Interviewer: The target is decaheme cytochrome c MtrA from the Bacteroidota/Chlorobiota group, possibly a single domain of it: MNEKELTELMMGLKDKGLTVAFAESCTAGMLASEFVKAKGSSEVLKGSLVVYQPEVKQKLLGVKKETLDLYTAESQQVTNELVMGLRKLLGADISIATTGLAGPGGSETEEKPVGTMFVSFLYDGKAEEFREVFKGNTESVRKQLVDFIFDKLKGVVEQHYNR

The starting minibinder is: MTIEERLARALAELFGRPLPDEVVASLLRFWRTSPDGAAREFTVSSTRSLRMTASFLRSLMRQLGIRDPRRR

This is the structural model for those sequences.
């Protein structure tokens, strides 16, 4: 998503009085940093939490140790718990959480290769899950994940919050 | 508290409003009967609906410490 498209998304969110919050792991602040490049972000972005280590996911957003142990930190199950904790903590209209494997040396397996990303959206009584496998180096897969999230957020605004 | 009451309370907190008893009961049946990839929309009122996947609902139930007896 280029900056013109992101500005249109931001103005759509602002015009509807909607707030957004993020819980980031492997994007390490990139999600929020890219989001605020658009004009109007000061009225839309409620905040973002970088919950990088498993312990921080537990302490700040209430992720259960059992879930981390059973599914690893890079899983739909942990991402769902992150988005629930984020909604409770910040109360934004649209809460978005992500985990994933931007590089090697983590929980990758044949079924969960490097580039596997999990996303959870929570808004207005809707819960949506996404799992994608992006190809490329660490920087590229992080950028693809950010663009994916913004494209899905555009869909939420256009399909749910538009008449 | 019953499972239904615990779920109702958690949903009210998460979505900022109480849900009708029949919606909570429908969510419990959906949780018990549906595969993880299933998604369902529940009518809450004439102007509001709830949409959730079975897997998200299982994550919520796990957060509450409630285990599905049909699953580990």
């Amino acid at each position: 998503m280029n900056e013109k498209e992101l500005t249109e998304l931001m103005m759509g969110l602002k015009d509807k009085g909607l707030t957004v919050a993020f819980a980031e792991s492997c994007t390490a602040g990139m999600l929020a940093s890219e989001f605020v490049k658009a004009k109007g972000s000061s009225e839309v972005l409620k905040g973002s939490l970088v919950v990088y280590q498993p312990e921080v996911k537990q302490k700040l957003l209430g992720v259960k140790k059992e879930t981390l142990d059973l599914y690893t930190a890079e899983s739909q199950q942990v991402t769902n718990e992150l988005v629930m904790g984020l909604r409770k903590l910040l109360g934004a209209d649209i809460s978005i959480a992500t985990t994933g494997l931007a590089g090697p040396g983590g929980s990758e397996t044949e079924e969960k290769p490097v580039g596997t990303m999990f996303v959870s959206f929570l808004y207005d009584g809707k819960a949506e899950e996404f799992r994608e496998v992006f190809k490329g180096n660490t920087e590229s897969v992080r950028k693809q994940l950010v663009d994916f999230i913004f494209d899905k957020l555009k869909g939420v605004v256009e399909q749910h919050y538009n008449r | 508290m019953t499972i239904e009451e615990r779920l109702a309370r958690a949903l009210a907190e998460l979505f900022g409003r109480p849900l009708p008893d029949e919606v909570v009961a429908s969510l419990l049946r959906f949780w018990r009967t549906s595969p993880d990839g299933a998604a369902r929309e529940f009518t809450v009122s004439s102007t509001r609906s709830l949409r959730m996947t079975a897997s998200f609902l299982r994550s919520l139930m796990r957060q509450l410490g409630i285990r599905d007896p049909r699953r580990r």

Designer: All structures here are modeled, so every effect on binding is a prediction, not a measurement.

Interviewer: What does the first round, F15P+L60P in the binder, do?

Designer: Computed binding goes down sharply. In the parent, the best design so far, F15 rests against target L122 and G125, and L60 against target M84. The variant has no reliable placement, plausibly because proline disrupts both helices involved.

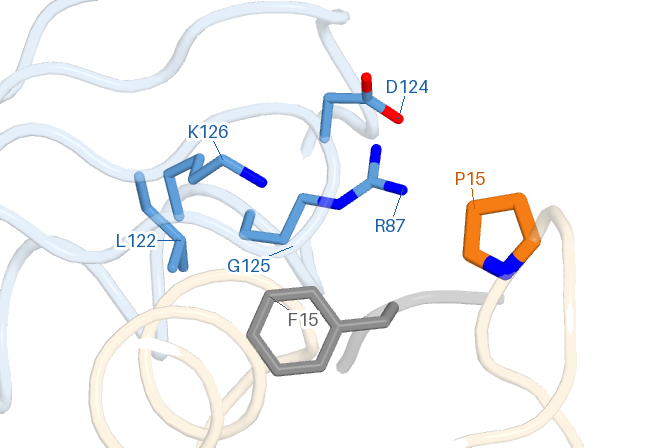
F15P overlaid on the parent's pose, with the old side chain gray, the new one orange and target residues, including L122 and G125, blue. These views use one predicted model apiece and draw its polar contacts as dashes; the text goes by what most predictions agree on, which may be fewer bonds.

Interviewer: And G16E+F56Y?

Designer: It underperforms badly in silico. Loop residue E16 gains a salt bridge to target R87. In helix 3, Y56 hydrogen-bonds to target S120 but loses phenylalanine's contacts with target L122 and E129. A hydroxyl may suit this largely nonpolar patch poorly, though neither mutation is tested alone.

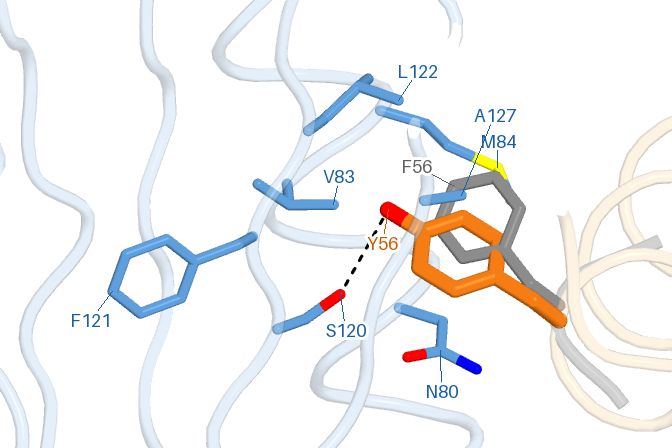
F56Y among target V83, M84, S120 and L122.

Interviewer: What about R6K+R67P?

Designer: Computed binding is essentially unchanged, and the parent stays. Binder position 6 has no stable contact either way. Proline removes loop residue R67's salt bridge to target E66, suggesting that bridge is dispensable.

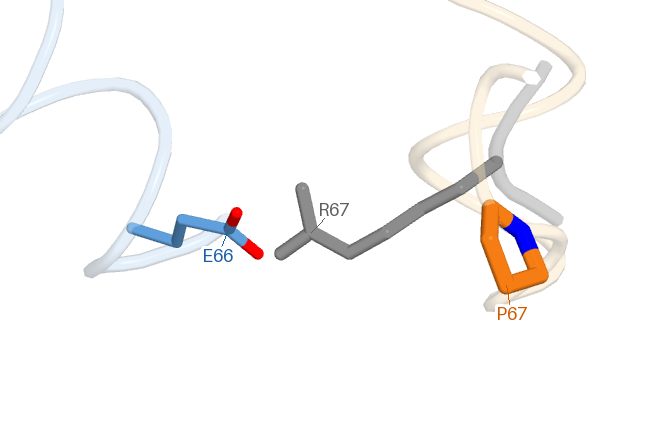
R67P beside target E66.

Interviewer: How does S59H+R62W fare?

Designer: It is predicted to diminish binding greatly. On the parent's helix 3, S59 hydrogen-bonds to target N80 and R62 to target Y71. The rings may not fit there, but the variant cannot be placed confidently enough to tell.

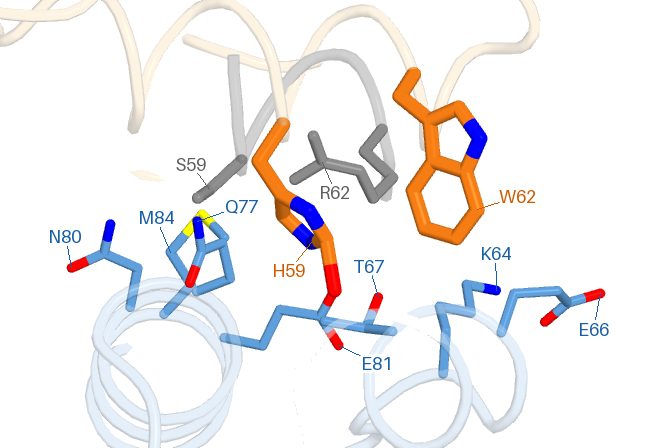
S59H+R62W near target E66, N80 and E81.

Interviewer: What happens with F15D+F56M?

Designer: Computed binding holds level, so neither is kept. Binder D15 trades packing for hydrogen bonds to target R87 and G125. M56 still covers target N80, V83, M84, L122 and A127, so a flexible hydrophobic side chain can apparently stand in for the ring here.

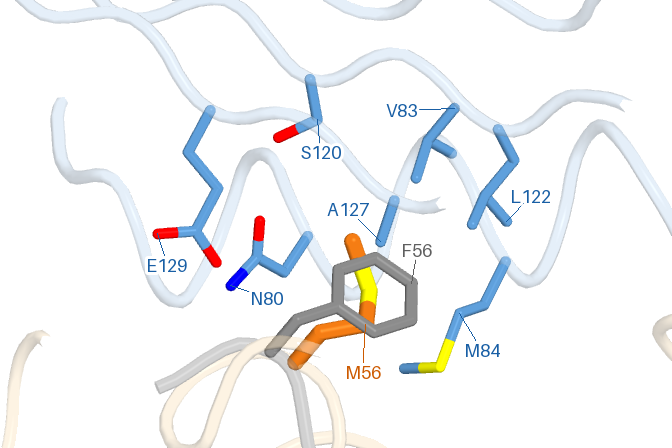
F56M among target V83, M84, L122 and A127.

Interviewer: And L27F+A54G+Q63V?

Designer: This outperforms the parent in silico and replaces it. On helix 3, V63 gives up glutamine's hydrogen bonds to target G62 and E81 but still leans on E81. Binder positions 27 and 54 make no lasting target contact. The contacts don't explain the gain.

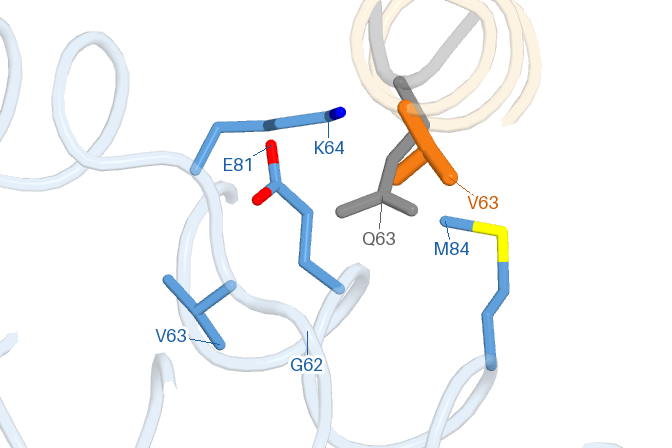
Binder Q63V near target G62, E81 and M84.

Interviewer: What does S49H+L50I+L60N do?

Designer: Computed binding drops steeply, and no dependable pose emerges. In the parent's strand 2, S49 hydrogen-bonds to target K126 and L50 touches target G125. Polar asparagine replacing L60 against target M84 is one plausible cause.

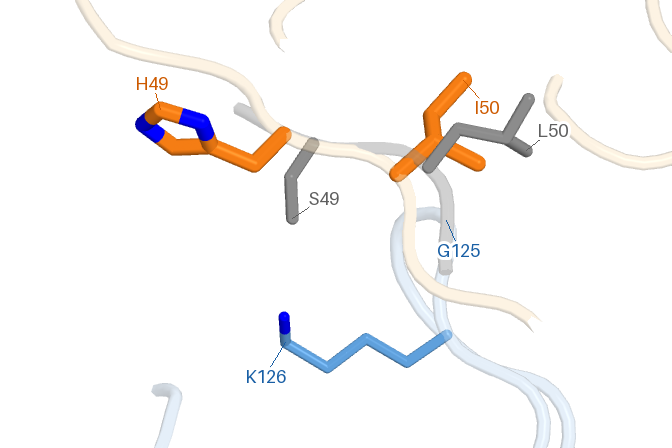
S49H+L50I beside target G125 and K126.

Interviewer: How about L14M+R62Q+V63A?

Designer: Computed binding goes down. The parent's R62 forms a salt bridge with target E66 and contacts T67 and Y71, whereas glutamine only grazes that region. Binder M14 swaps packing against target R87 for a backbone hydrogen bond, and A63 still meets target E81. The blame can't be apportioned.

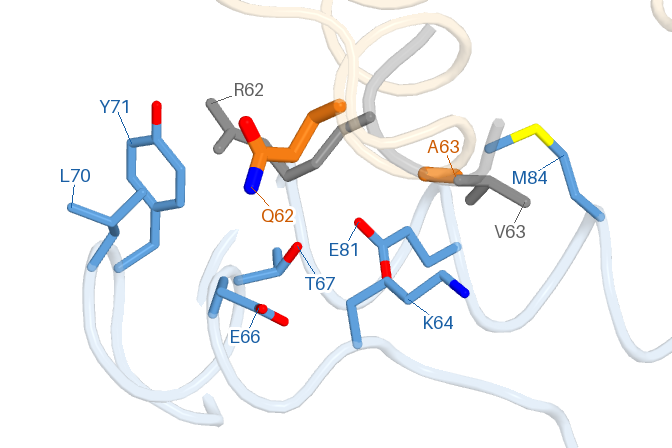
R62Q+V63A near target E66, T67, Y71 and E81.

Interviewer: And S49E+R67H?

Designer: The pair is predicted to diminish binding. Binder E49 loses serine's hydrogen bond to target K126 and brings negative charge near target D124, which may be unfavorable. Binder position 67 has no persistent contact in this parent or the variant.

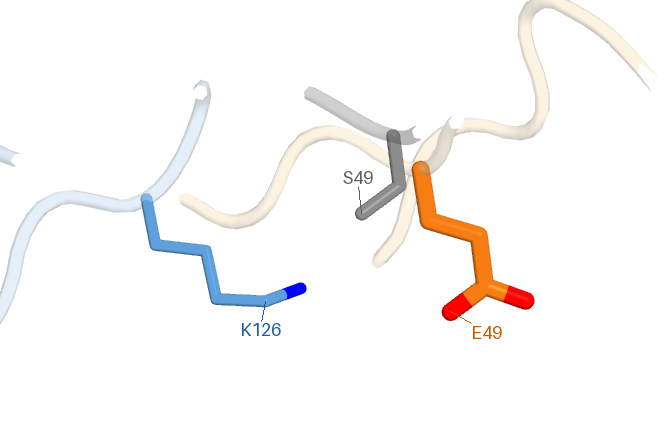
S49E beside target K126.

Interviewer: What comes of R62M+R71L?

Designer: Computed binding goes up, making this the parent. M62 lies against target E66, giving up arginine's salt bridge and its hydrogen bond to target Y71. In the binder's tail, L71 brushes target L70 and Y71, and R67 now touches target E66. Nonpolar contact may compensate, but either mutation could be responsible.

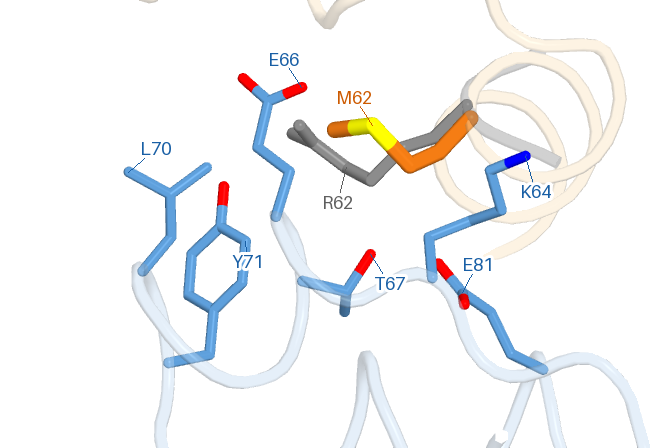
R62M near target E66, T67 and Y71.

Interviewer: What about E13F+L50F+F56M?

Designer: It underperforms heavily in silico. On helix 1, F13 touches target K88 but forfeits glutamate's bonds to target R87. F50 scarcely reaches target G125, and M56 loses target V83 and L122. F56M appears in an earlier neutral round, so its companions or the changed parent may matter.

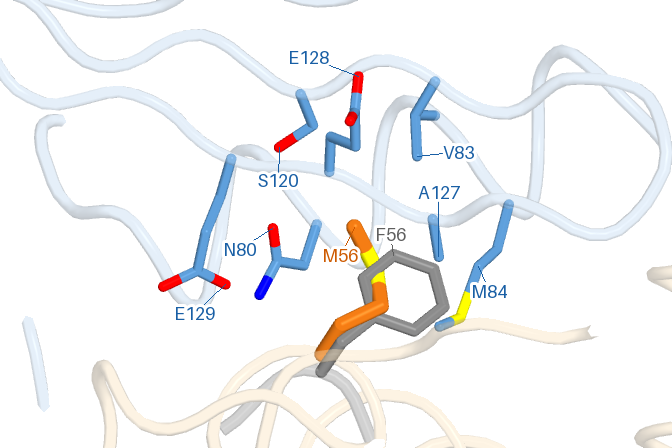
F56M among target N80, V83, M84 and A127.

Interviewer: And T53S+S55T?

Designer: Computed binding falls. The parent's T53 and S55 both hydrogen-bond to target E129, where strand 2 leads into helix 3. S53 keeps its bond but T55 does not, perhaps because the added methyl group misaligns its hydroxyl.

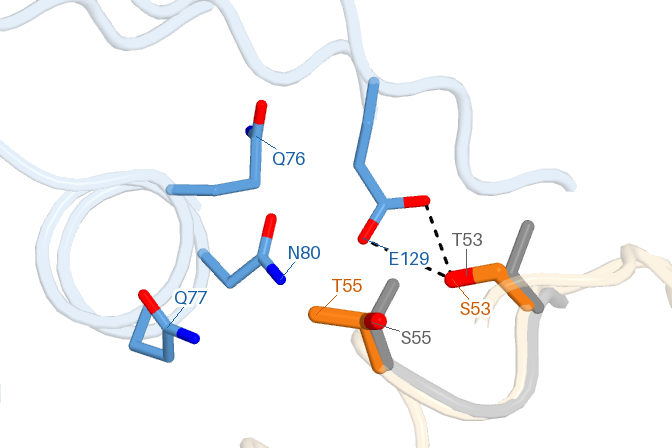
T53S+S55T near target Q76, N80 and E129.

Interviewer: How does F56Y+L60F do?

Designer: It is predicted to diminish binding severely. Y56 again bonds to target S120, this time losing V83 and L122, while F60 stays on target M84. Binder E13 also lets go of target R87. Enlarging two neighbors may crowd the patch and shift the binder.

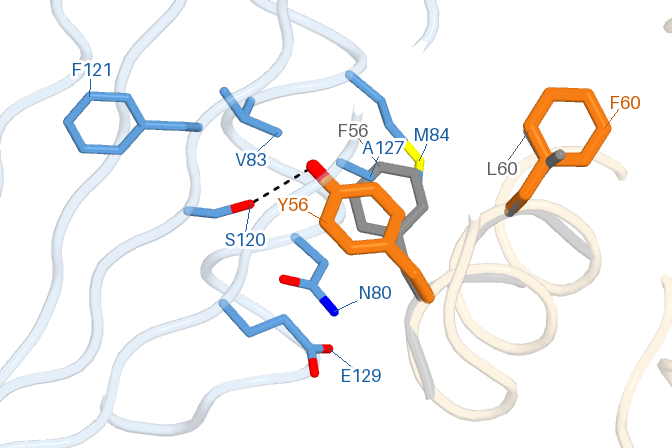
F56Y+L60F around target V83, M84 and S120.

Interviewer: And A38E+L60I?

Designer: Computed binding goes far down. Loop position 38 makes no steady contact, and I60 still meets target M84, while binder E13 switches from target R87 to K88. Isoleucine's branching may suit helix 3 poorly, but the contacts don't account for so large a loss.

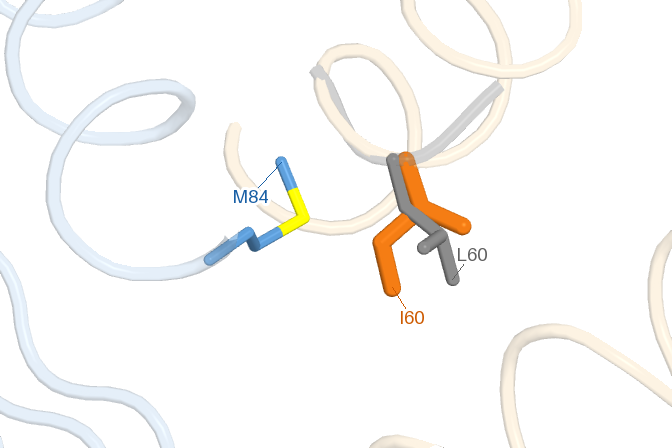
L60I beside target M84.

Interviewer: What does R40V+T53S+S55T give?

Designer: It ties with the parent in silico and isn't kept. Binder S53 again holds target E129 while T55 loses that bond. R40V, in strand 1, seems to offset the pair's earlier penalty, though without a stable target contact to explain how.

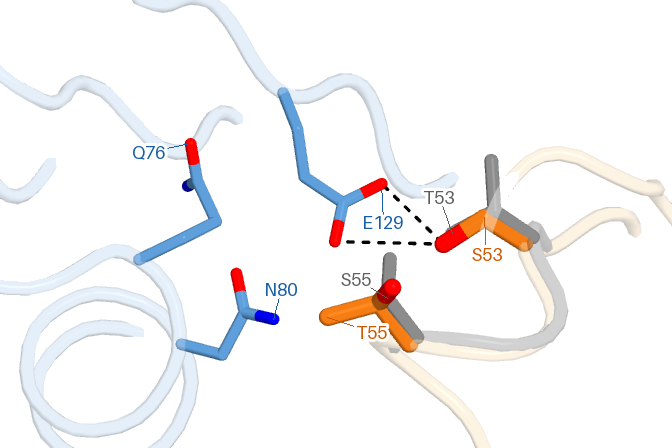
T53S+S55T beside target N80 and E129.

Interviewer: What about R48N+L60W+D68I?

Designer: It underperforms by a wide margin in silico. N48 exchanges a salt bridge with target D124 for a backbone hydrogen bond to target K126, and I68 loses a faint contact with target Y71. W60 remains on target M84, but its bulk may displace helix 1, whose E13 and L14 lose target R87.

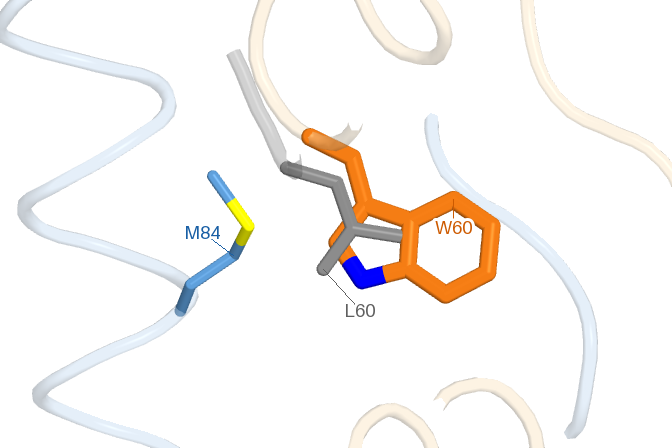
L60W beside target M84.

Interviewer: And L19V+L50I?

Designer: This is predicted to boost binding, and both are kept. Loop position 19 has no steady contact, and I50 touches target G125 less than leucine does. Binder L14 gains packing against target M84, and F15 against target L122 and G125, while E13 and S49 lose polar bonds. Better seating of helix 1 may be the reason. It also suggests that L50I alone does not explain the loss with S49H+L50I+L60N.

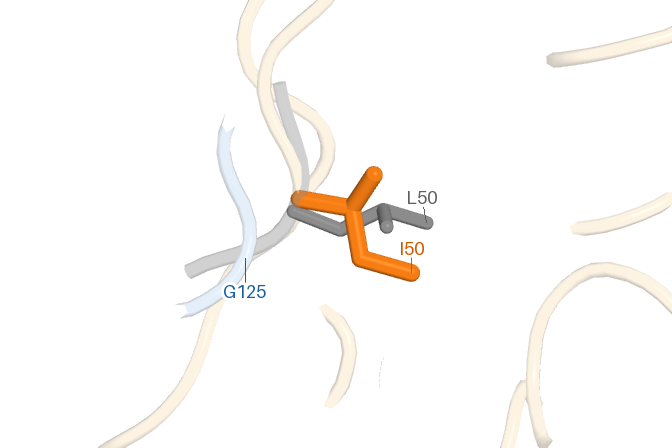
L50I beside target G125.

Interviewer: Which design is best overall?

Designer: That last one, which far outperforms the start in silico. It carries L19V+L27F+L50I+A54G+R62M+Q63V+R71L: MTIEERLARALAELFGRPVPDEVVASFLRFWRTSPDGAAREFTVSSTRSIRMTGSFLRSLMMVLGIRDPRLR

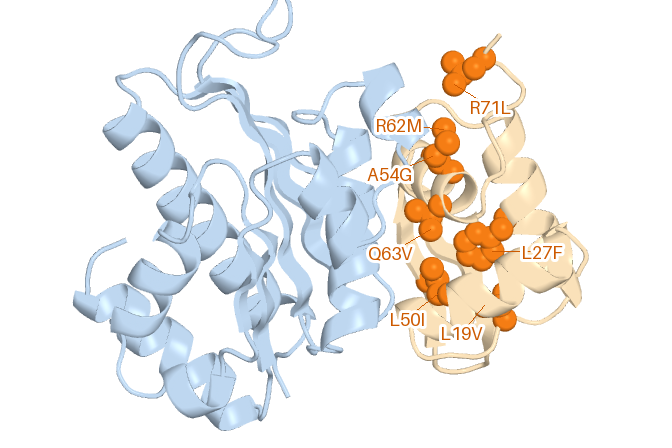
The final complex, with the target pale blue, the binder pale orange and side chains that differ from the start as orange spheres.

Interviewer: So what does this target want from a binder?

Designer: The predictions favor a hydrophobic center: binder F56 against target N80, V83, M84 and A127, leucines at 14 and 60 against target M84, and F15 against target L122 and G125. Alongside it, binder R51 pairs backbone to backbone with target G125 and A127. Small hydroxyl side chains fit the rim, with T53 and S55 bonding to target E129 and S59 to target N80. Nonpolar M62 and V63 are accepted against target E66 and E81, although both arrive with other mutations.

The predictions argue against tyrosine at binder position 56, prolines in the contacting helices, rings at 59 and 62 together, and replacing L60. Every round containing one of these fares far worse, though none isolates a single mutation.